Student: One arginine stands out at this site, on a target strand whose backbone is available for hydrogen bonding. The target is a SPOR domain-containing protein from an unclassified Symploca, possibly just one domain of it, and the binder is a nanobody.

Target sequence: MNELERQVYLQRLCPWCLIKPLPNMQRTVVGRFRTQNDAEGHMRALHSLMPTNNYIVVFDPAPNQGETSL

Starting nanobody: QVQLQESGGGLVQAGGSLRLSCAASGRLFSFISVGWFRQAPGKEREFVATIRWLGGGTYYTDSVKGRFTISRDNAKNTVYLQMNSLKPDDTAVYYCAASRVYTDEVSDENIYEYWGQGTQVTVSS

Predicted complex (target, then binder):
């Protein structure tokens, strides 16, 4: 599987992303999850460990699989 | 970004032991899964073991259960594979791999985003 195919596979498998925003409108992916509940649960665990960090959960599905394409 | 460096490979007699190390660079080491895959000459790469992010547990392929132990030291950003009772069939290049994808399908190599260069393990009879 090439890298593009792998990225689409991961978006299909785990469309929910936990993101840490960085300065200058950059961001880093903390993890991918199959469900929103799993992503939000991990976000709450990270907030308990690092309460000064901001995290967000976003929906980032495969381009050709969801009702919303990006 | 995560970079992985394996060490600890070598030549060992059957019945012997080796400990492989996988040193990781990156801020979020405690929150990724780290595993080991191996590839013998002429064979496809196969899953050996994974330790998931903090609290997520350990997983082993059947042929290594009871002989291999995976562990992590978050202070050192390092994962270890303790290999005991080694057999000639364990001869392979061992690769460390890391994943930020939280799934139960830990043996699927496609979830692993980062890979080391490999370390050779040779078990003589």
């Amino acid at each position: 599987m090439n890298e593009l195919e792998r990225q689409v596979y991961l978006q299909r498998l785990c469309p929910w992303c936990l993101i840490k925003p960085l300065p200058n409108m950059q961001r880093t992916v903390v993890g991918r999850f199959r469900t929103q509940n799993d992503a939000e649960g991990h976000m709450r665990a990270l907030h308990s460990l690092m309460p000064t960090n901001n995290y967000i959960v976003v929906f980032d599905p495969a381009p050709n699989q969801g009702e919303t394409s990006l | 970004q995560v970079q992985l460096q394996e060490s600890g490979g070598g030549l060992v007699q059957a019945g012997g032991s080796l400990r492989l190390s996988c040193a990781a660079s990156g801020r979020l080491f405690s929150f990724i899964s780290v595993g080991w895959f191996r590839q013998a000459p002429g064979k496809e790469r196969e899953f050996v073991a994974t330790i998931r992010w903090l609290g997520g547990g350990t997983y082993y392929t059947d042929s290594v259960k009871g002989r291999f132990t995976i562990s992590r030291d978050n202070a050192k950003n390092t994962v270890y594979l303790q290999m005991n009772s080694l057999k000639p069939d364990d001869t392979a290049v061992y690769y460390c791999a890391a994943s930020r994808v939280y799934t139960d399908e830990v043996s699927d190599e496609n979830i692993y985003e980062y890979w080391g260069q490999g370390t050779q393990v040779t078990v003589s009879s």

How do they meet?

Tutor: Every structure and binding effect here is computed, not measured in a laboratory. Numbering runs sequentially along each chain, without an antibody scheme. That arginine is the target's Arg32, whose backbone pairs with those of Arg100 and Tyr102 in the binder's CDR3 loop. Binder Val101 rests on target Leu10 and Cys14, while binder Asp108 and Asn110 reach a target helix carrying Arg6 and Tyr9. In CDR2, Trp53 lies against target His42.

Student: What does the step V101L+D108G+Y112R do?

Tutor: It ranks far worse than the start, which remains the working design. No reliable pose emerges. Leucine may crowd the spot Val101 fills against target Leu10 and Cys14, and glycine lacks Asp108's side chain for hydrogen bonding to target Tyr9. The new arginine also brings positive charge near target Arg6. Any of these could contribute.

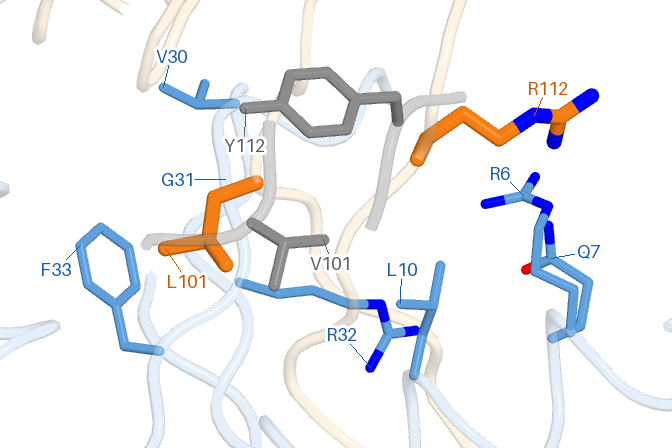
V101L and Y112R overlaid on the earlier pose near target Arg6 and Leu10, with old side chains gray, new ones orange and target residues blue. In every panel, a dashed line is a polar contact in that particular model; a bond that most other predictions lack is treated as absent in the text.

Student: And R100E+Y102T+T103W?

Tutor: This scores far below the working design, and its placement is uncertain. The mutations replace both binder residues that pair with target Arg32, removing Arg100's bond to the backbone of target Val29 and the ring that lies on target Phe33. They also add bulk where Thr103 only grazes target Leu13. Their effects cannot be separated.

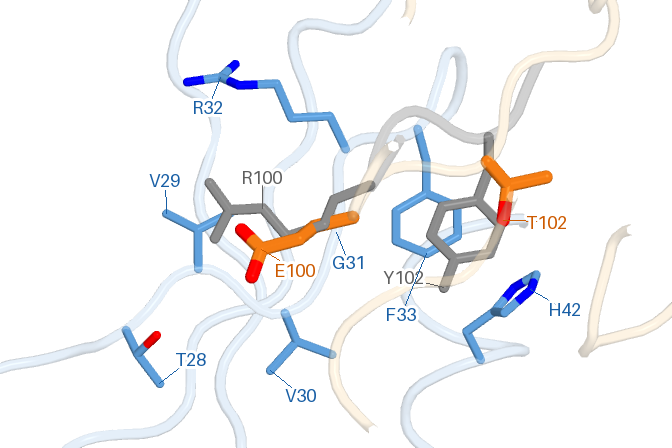
R100E and Y102T overlaid on the earlier pose beside target Val29, Arg32 and Phe33.

Student: How does Y102N+Y112H+E113V fare?

Tutor: It is far inferior by the score. Binder Asn102 keeps the contacts with target Arg32 and Phe33. However, His112 loses the tyrosine's light touch on target Arg6, Val113 removes a negative charge near it, and binder Asn110 loses its backbone bond to it. The trouble may lie around that arginine.

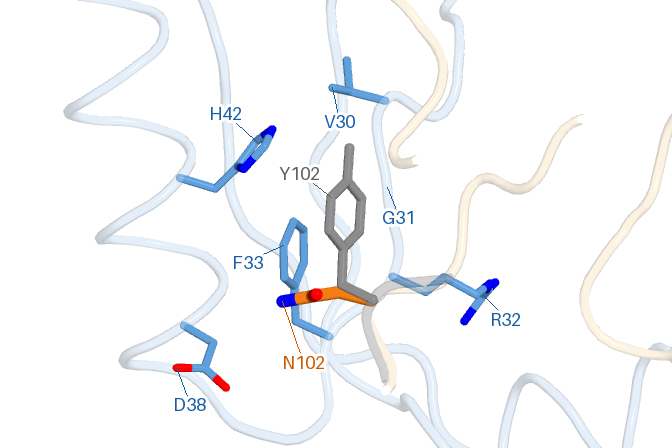
Y102N beside target Arg32 and Phe33.

Student: What about Y102W+N110I?

Tutor: The pair is predicted to impair binding, and the nanobody sits differently. Binder Trp102 keeps the backbone pairing but lies on target Leu10 and Arg32 instead of Phe33. Ile110 merely brushes target His42, giving up the asparagine's contacts with target Met1, Arg6 and Tyr9. Either mutation could drive the shift.

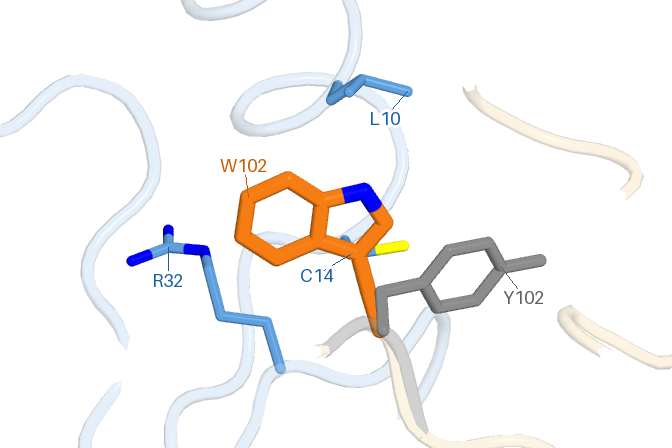
Y102W near target Leu10, Cys14 and Arg32, with the old binder overlaid on the new pose.

Student: What comes of L28Y+E113Q?

Tutor: It ranks worse. In CDR1, Tyr28 reaches target Thr28, where leucine had no stable contact. But uncharged Gln113 drifts from target Arg6 toward Leu10, and binder Asn110 again loses its bond to Arg6. The new contact may not offset that loss.

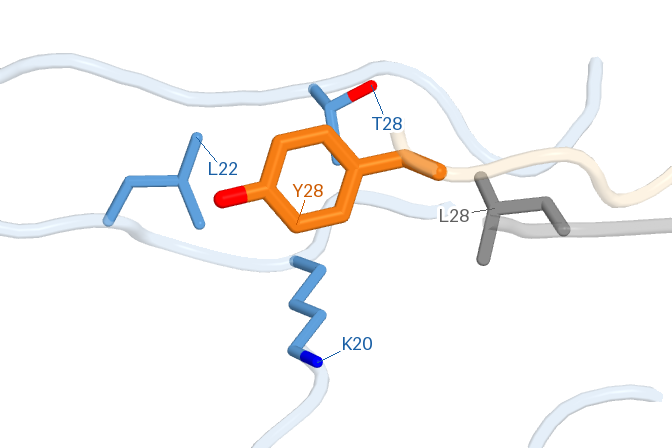
L28Y near target Lys20, Leu22 and Thr28, with the old binder overlaid on the new pose.

Student: And S30G+G55S?

Tutor: This is predicted to improve binding and becomes the working design. Direct contacts explain little: binder Gly30 just skims target Val30, and neither residue at binder position 55 holds a contact. Moving glycine's flexibility from CDR2 to CDR1 might let the loops settle differently. In this design, binder Phe29 lies on target Leu46, Leu49 and Met50, and binder Ile32 on target Phe33 and His42.

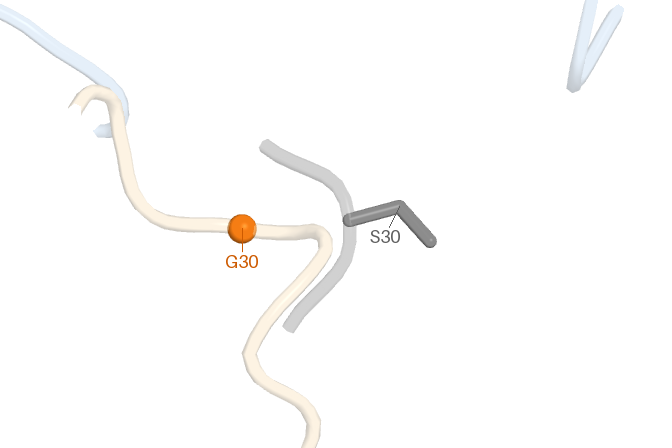
S30G with the old binder overlaid on the new pose, and no target residue close enough to draw.

Student: How does Y102G+I111M+Y112F compare?

Tutor: It scores about level, so the working design stays. Binder Gly102 keeps the backbone pairing with target Arg32 but gives up the ring's packing on target Phe33 and Asp38. Met111 sits more firmly than isoleucine on target Leu10 and Leu13, and Phe112 still brushes target Arg6. Elsewhere, binder Arg100 loses its bond to target Val29, while binder Arg52 gains a salt bridge to target Asp38 and binder Leu54 meets target Leu49. Gains may balance losses.

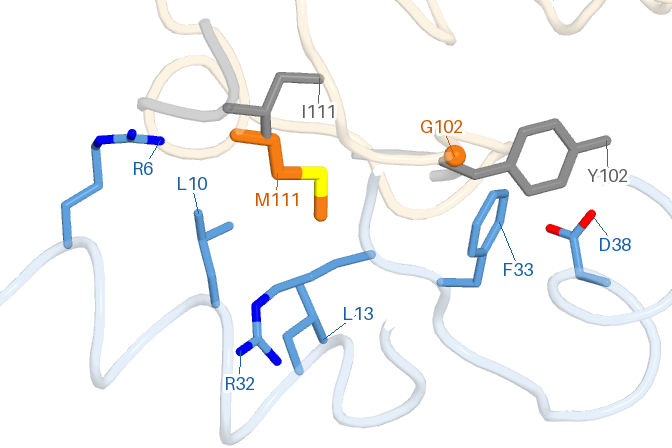
Y102G and I111M with target Leu10, Leu13, Arg32 and Phe33.

Student: What does E113D do alone?

Tutor: It ranks about the same and is not kept. The shorter acid forms a salt bridge with target Arg6, which glutamate only grazed. An exposed charge pair often gains little, because both partners must shed water, and that may apply here.

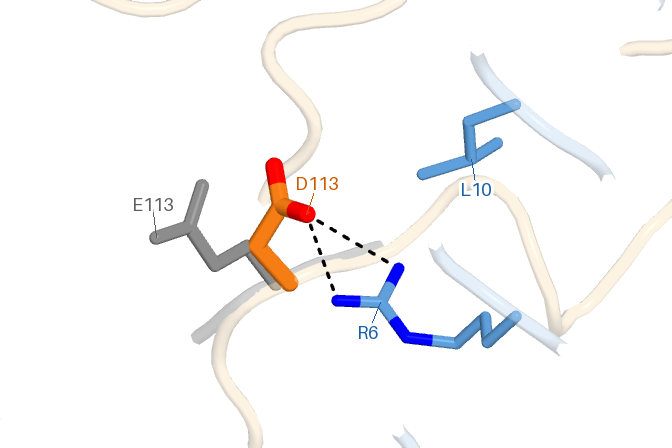
E113D beside target Arg6 and Leu10.

Student: And I32F+Y102H?

Tutor: Together they are expected to hurt. Binder Phe32 fails to hold isoleucine's place on target Phe33 and His42, perhaps because a rigid ring fits poorly. His102 keeps target Arg32 and Phe33 but loses Asp38. Nearby, binder Phe31 gains target Val30 while binder Phe29 leaves target Met50, suggesting that CDR1 shifts.

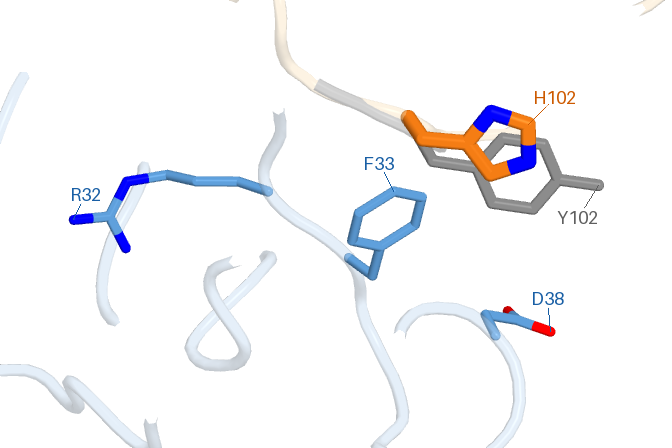
Y102H beside target Arg32, Phe33 and Asp38.

Student: What happens with I32S?

Tutor: It is inferior by the score. Small, polar serine loses the packing on target Phe33 and His42. Binder Tyr102 leaves target Asp38 for Gly31 and His42, hydrogen bonding to the histidine, but apparently cannot make up for the missing isoleucine.

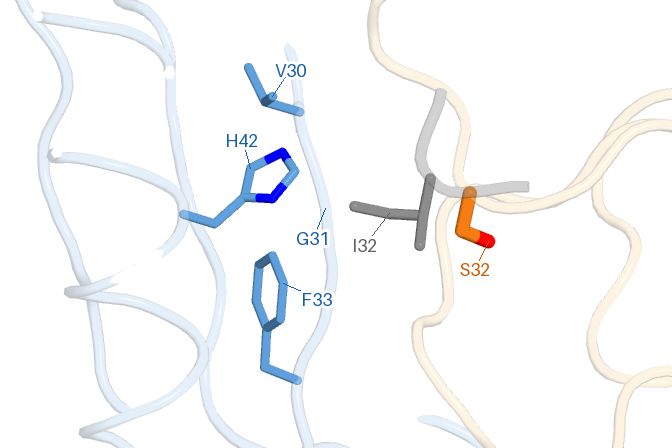
I32S near target Gly31, Phe33 and His42.

Student: How about F29Q+Y102F+I111V?

Tutor: That scores below the working design. Binder Phe102 preserves the tyrosine's contacts, and Val111 still lightly touches target Leu10 and Leu13. The clearest loss is at binder position 29, where polar glutamine only skims target Met50 and leaves Leu46 and Leu49. Uncovering that hydrophobic patch is a plausible cause, though it is not isolated.

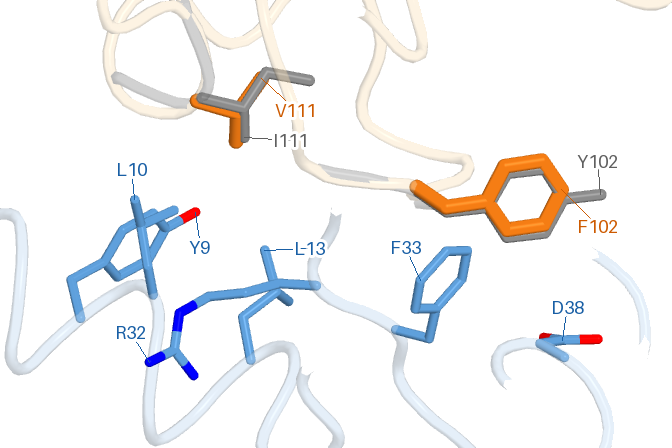
Y102F and I111V with target Leu10, Leu13, Phe33 and Asp38.

Student: And I32H?

Tutor: It is predicted to impair binding greatly. Histidine still lies on target Phe33 and His42, so the contacts alone do not explain it. A flat, polar ring may suit this spot less well than a branched hydrocarbon.

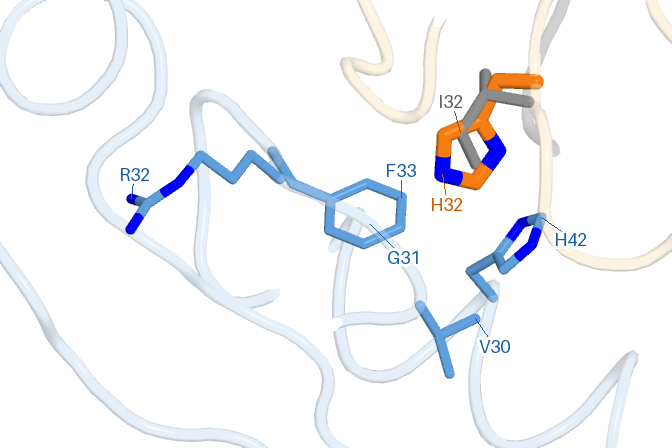
I32H beside target Phe33 and His42.

Student: What does R100V do?

Tutor: It ranks better and is carried forward. Binder Val100 keeps the backbone pairing with target Arg32 and the packing on target Val30. The arginine's bond to the backbone of target Val29 goes, but binder Arg27 supplies one, and binder Ile32 gains target Gly31. Valine favors strand geometry, which may suit a residue paired with a strand.

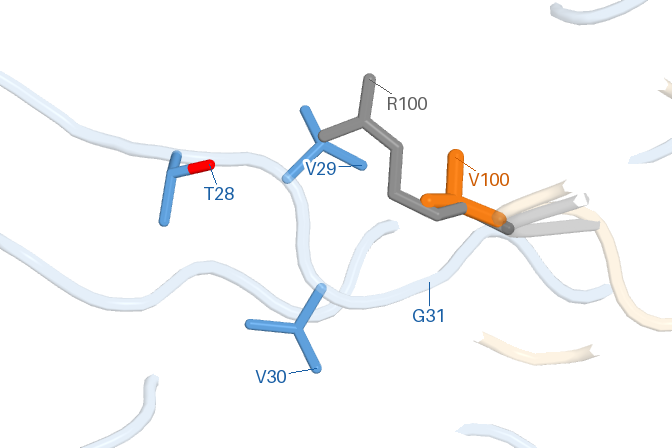
R100V along target Thr28, Val29, Val30 and Gly31.

Student: And F31L+W53I+E113D?

Tutor: This is superior by the score and becomes the working design. Binder Leu31 brushes target Val30, which phenylalanine did not. Trp53 has no stable contact by this stage, and neither does Ile53. Asp113 turns packing on target Arg6 into a salt bridge. Binder Val100 also gains target Val29 as binder Arg27 loses its bond there. Since E113D alone was neutral earlier, the salt bridge cannot simply take the credit.

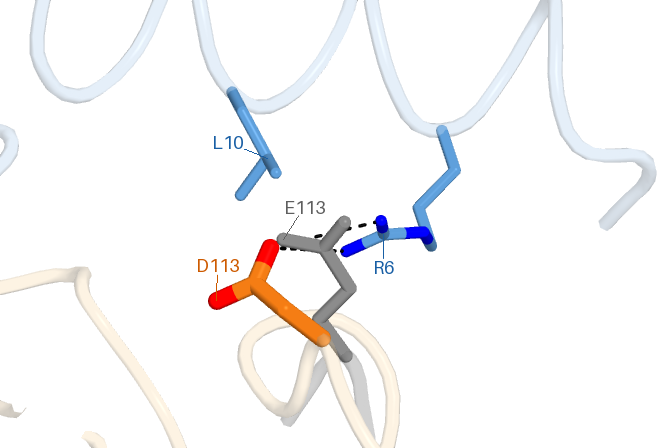
E113D with target Arg6 and Leu10.

Student: What about V101M+Y102I?

Tutor: It ranks far worse, with no dependable pose. Binder Val101 had nestled among target Leu10, Cys14 and Arg32, and Tyr102 lay on target Phe33. Methionine, like leucine earlier, may be too long for valine's spot, but neither was tried alone.

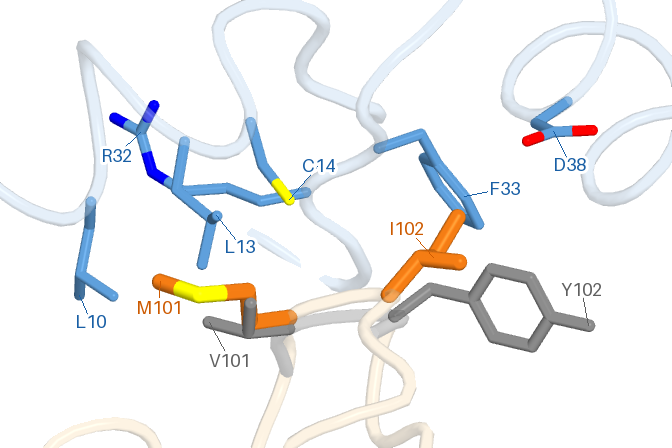
V101M and Y102I overlaid on the earlier pose near target Leu10, Cys14, Arg32 and Phe33.

Student: How does Y112D fare?

Tutor: It is expected to hurt badly, and the pose becomes uncertain. Binder Tyr112 only grazes target Arg6, so lost contact explains little. Its ring may support CDR3's shape: phenylalanine appeared in a neutral step, whereas arginine and histidine appeared in much poorer ones.

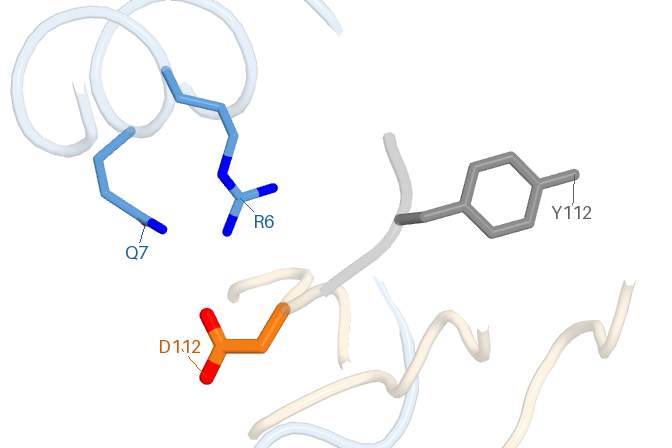
Y112D overlaid on the earlier pose near target Arg6 and Gln7.

Student: And I32L+V100A?

Tutor: It scores far below the working design. Binder Leu32 keeps target Phe33 and His42 but loses Gly31. Ala100 keeps the backbone pairing but no longer covers target Val29 and Val30. Binder Thr103 and Asn110 gain packing on target Leu13 and Arg6, respectively, which apparently cannot offset a looser fit along the strand.

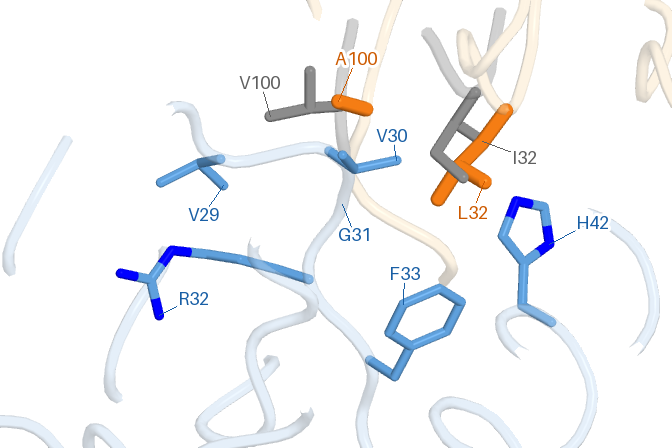
I32L and V100A along target Val29, Val30, Gly31, Phe33 and His42.

Student: Which design comes out best?

Tutor: The one carrying S30G+F31L+W53I+G55S+R100V+E113D. It ranks far better than the start, and its interface is predicted with confidence.

Final nanobody: QVQLQESGGGLVQAGGSLRLSCAASGRLFGLISVGWFRQAPGKEREFVATIRILSGGTYYTDSVKGRFTISRDNAKNTVYLQMNSLKPDDTAVYYCAASVVYTDEVSDENIYDYWGQGTQVTVSS

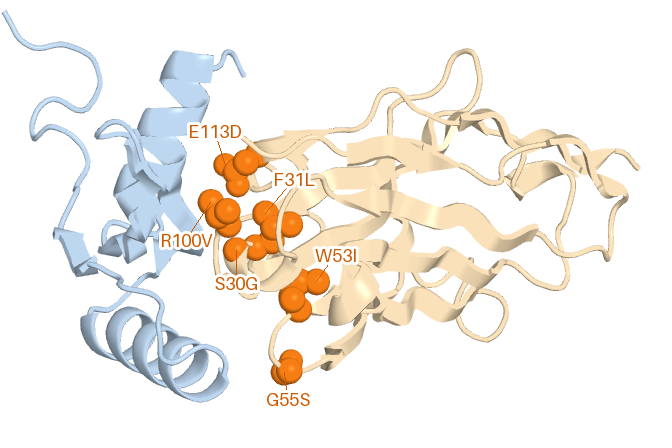
The final complex, with the target pale blue, the binder pale orange and side chains that differ from the start as orange spheres.

Student: So what does this target want from a binder?

Tutor: The predictions favor backbone pairing with target Arg32 through binder positions 100 and 102, surrounded by compact hydrophobic side chains. That means Val100 on target Val29 and Val30, Val101 against target Leu10 and Cys14, and Ile32 on target Gly31, Phe33 and His42. Binder Tyr102 covers target Phe33, though its ring appears dispensable alongside other changes.

Around this core, the favored design places Phe29 on target Leu49 and Met50, and Leu54 on target His42. Its polar Asp108 and Asn110 meet target Tyr9 and Arg6, and Asp113 pairs with that arginine, although the salt bridge alone shows no gain.

The clearest things to avoid are serine or histidine at binder position 32 and aspartate in place of the aromatic ring at 112. With less certainty, since they come from combined mutations, the predictions also disfavor leucine or phenylalanine at 32, longer side chains at 101, alanine or glutamate at 100, a polar residue at 29, and losing the negative charge at 113.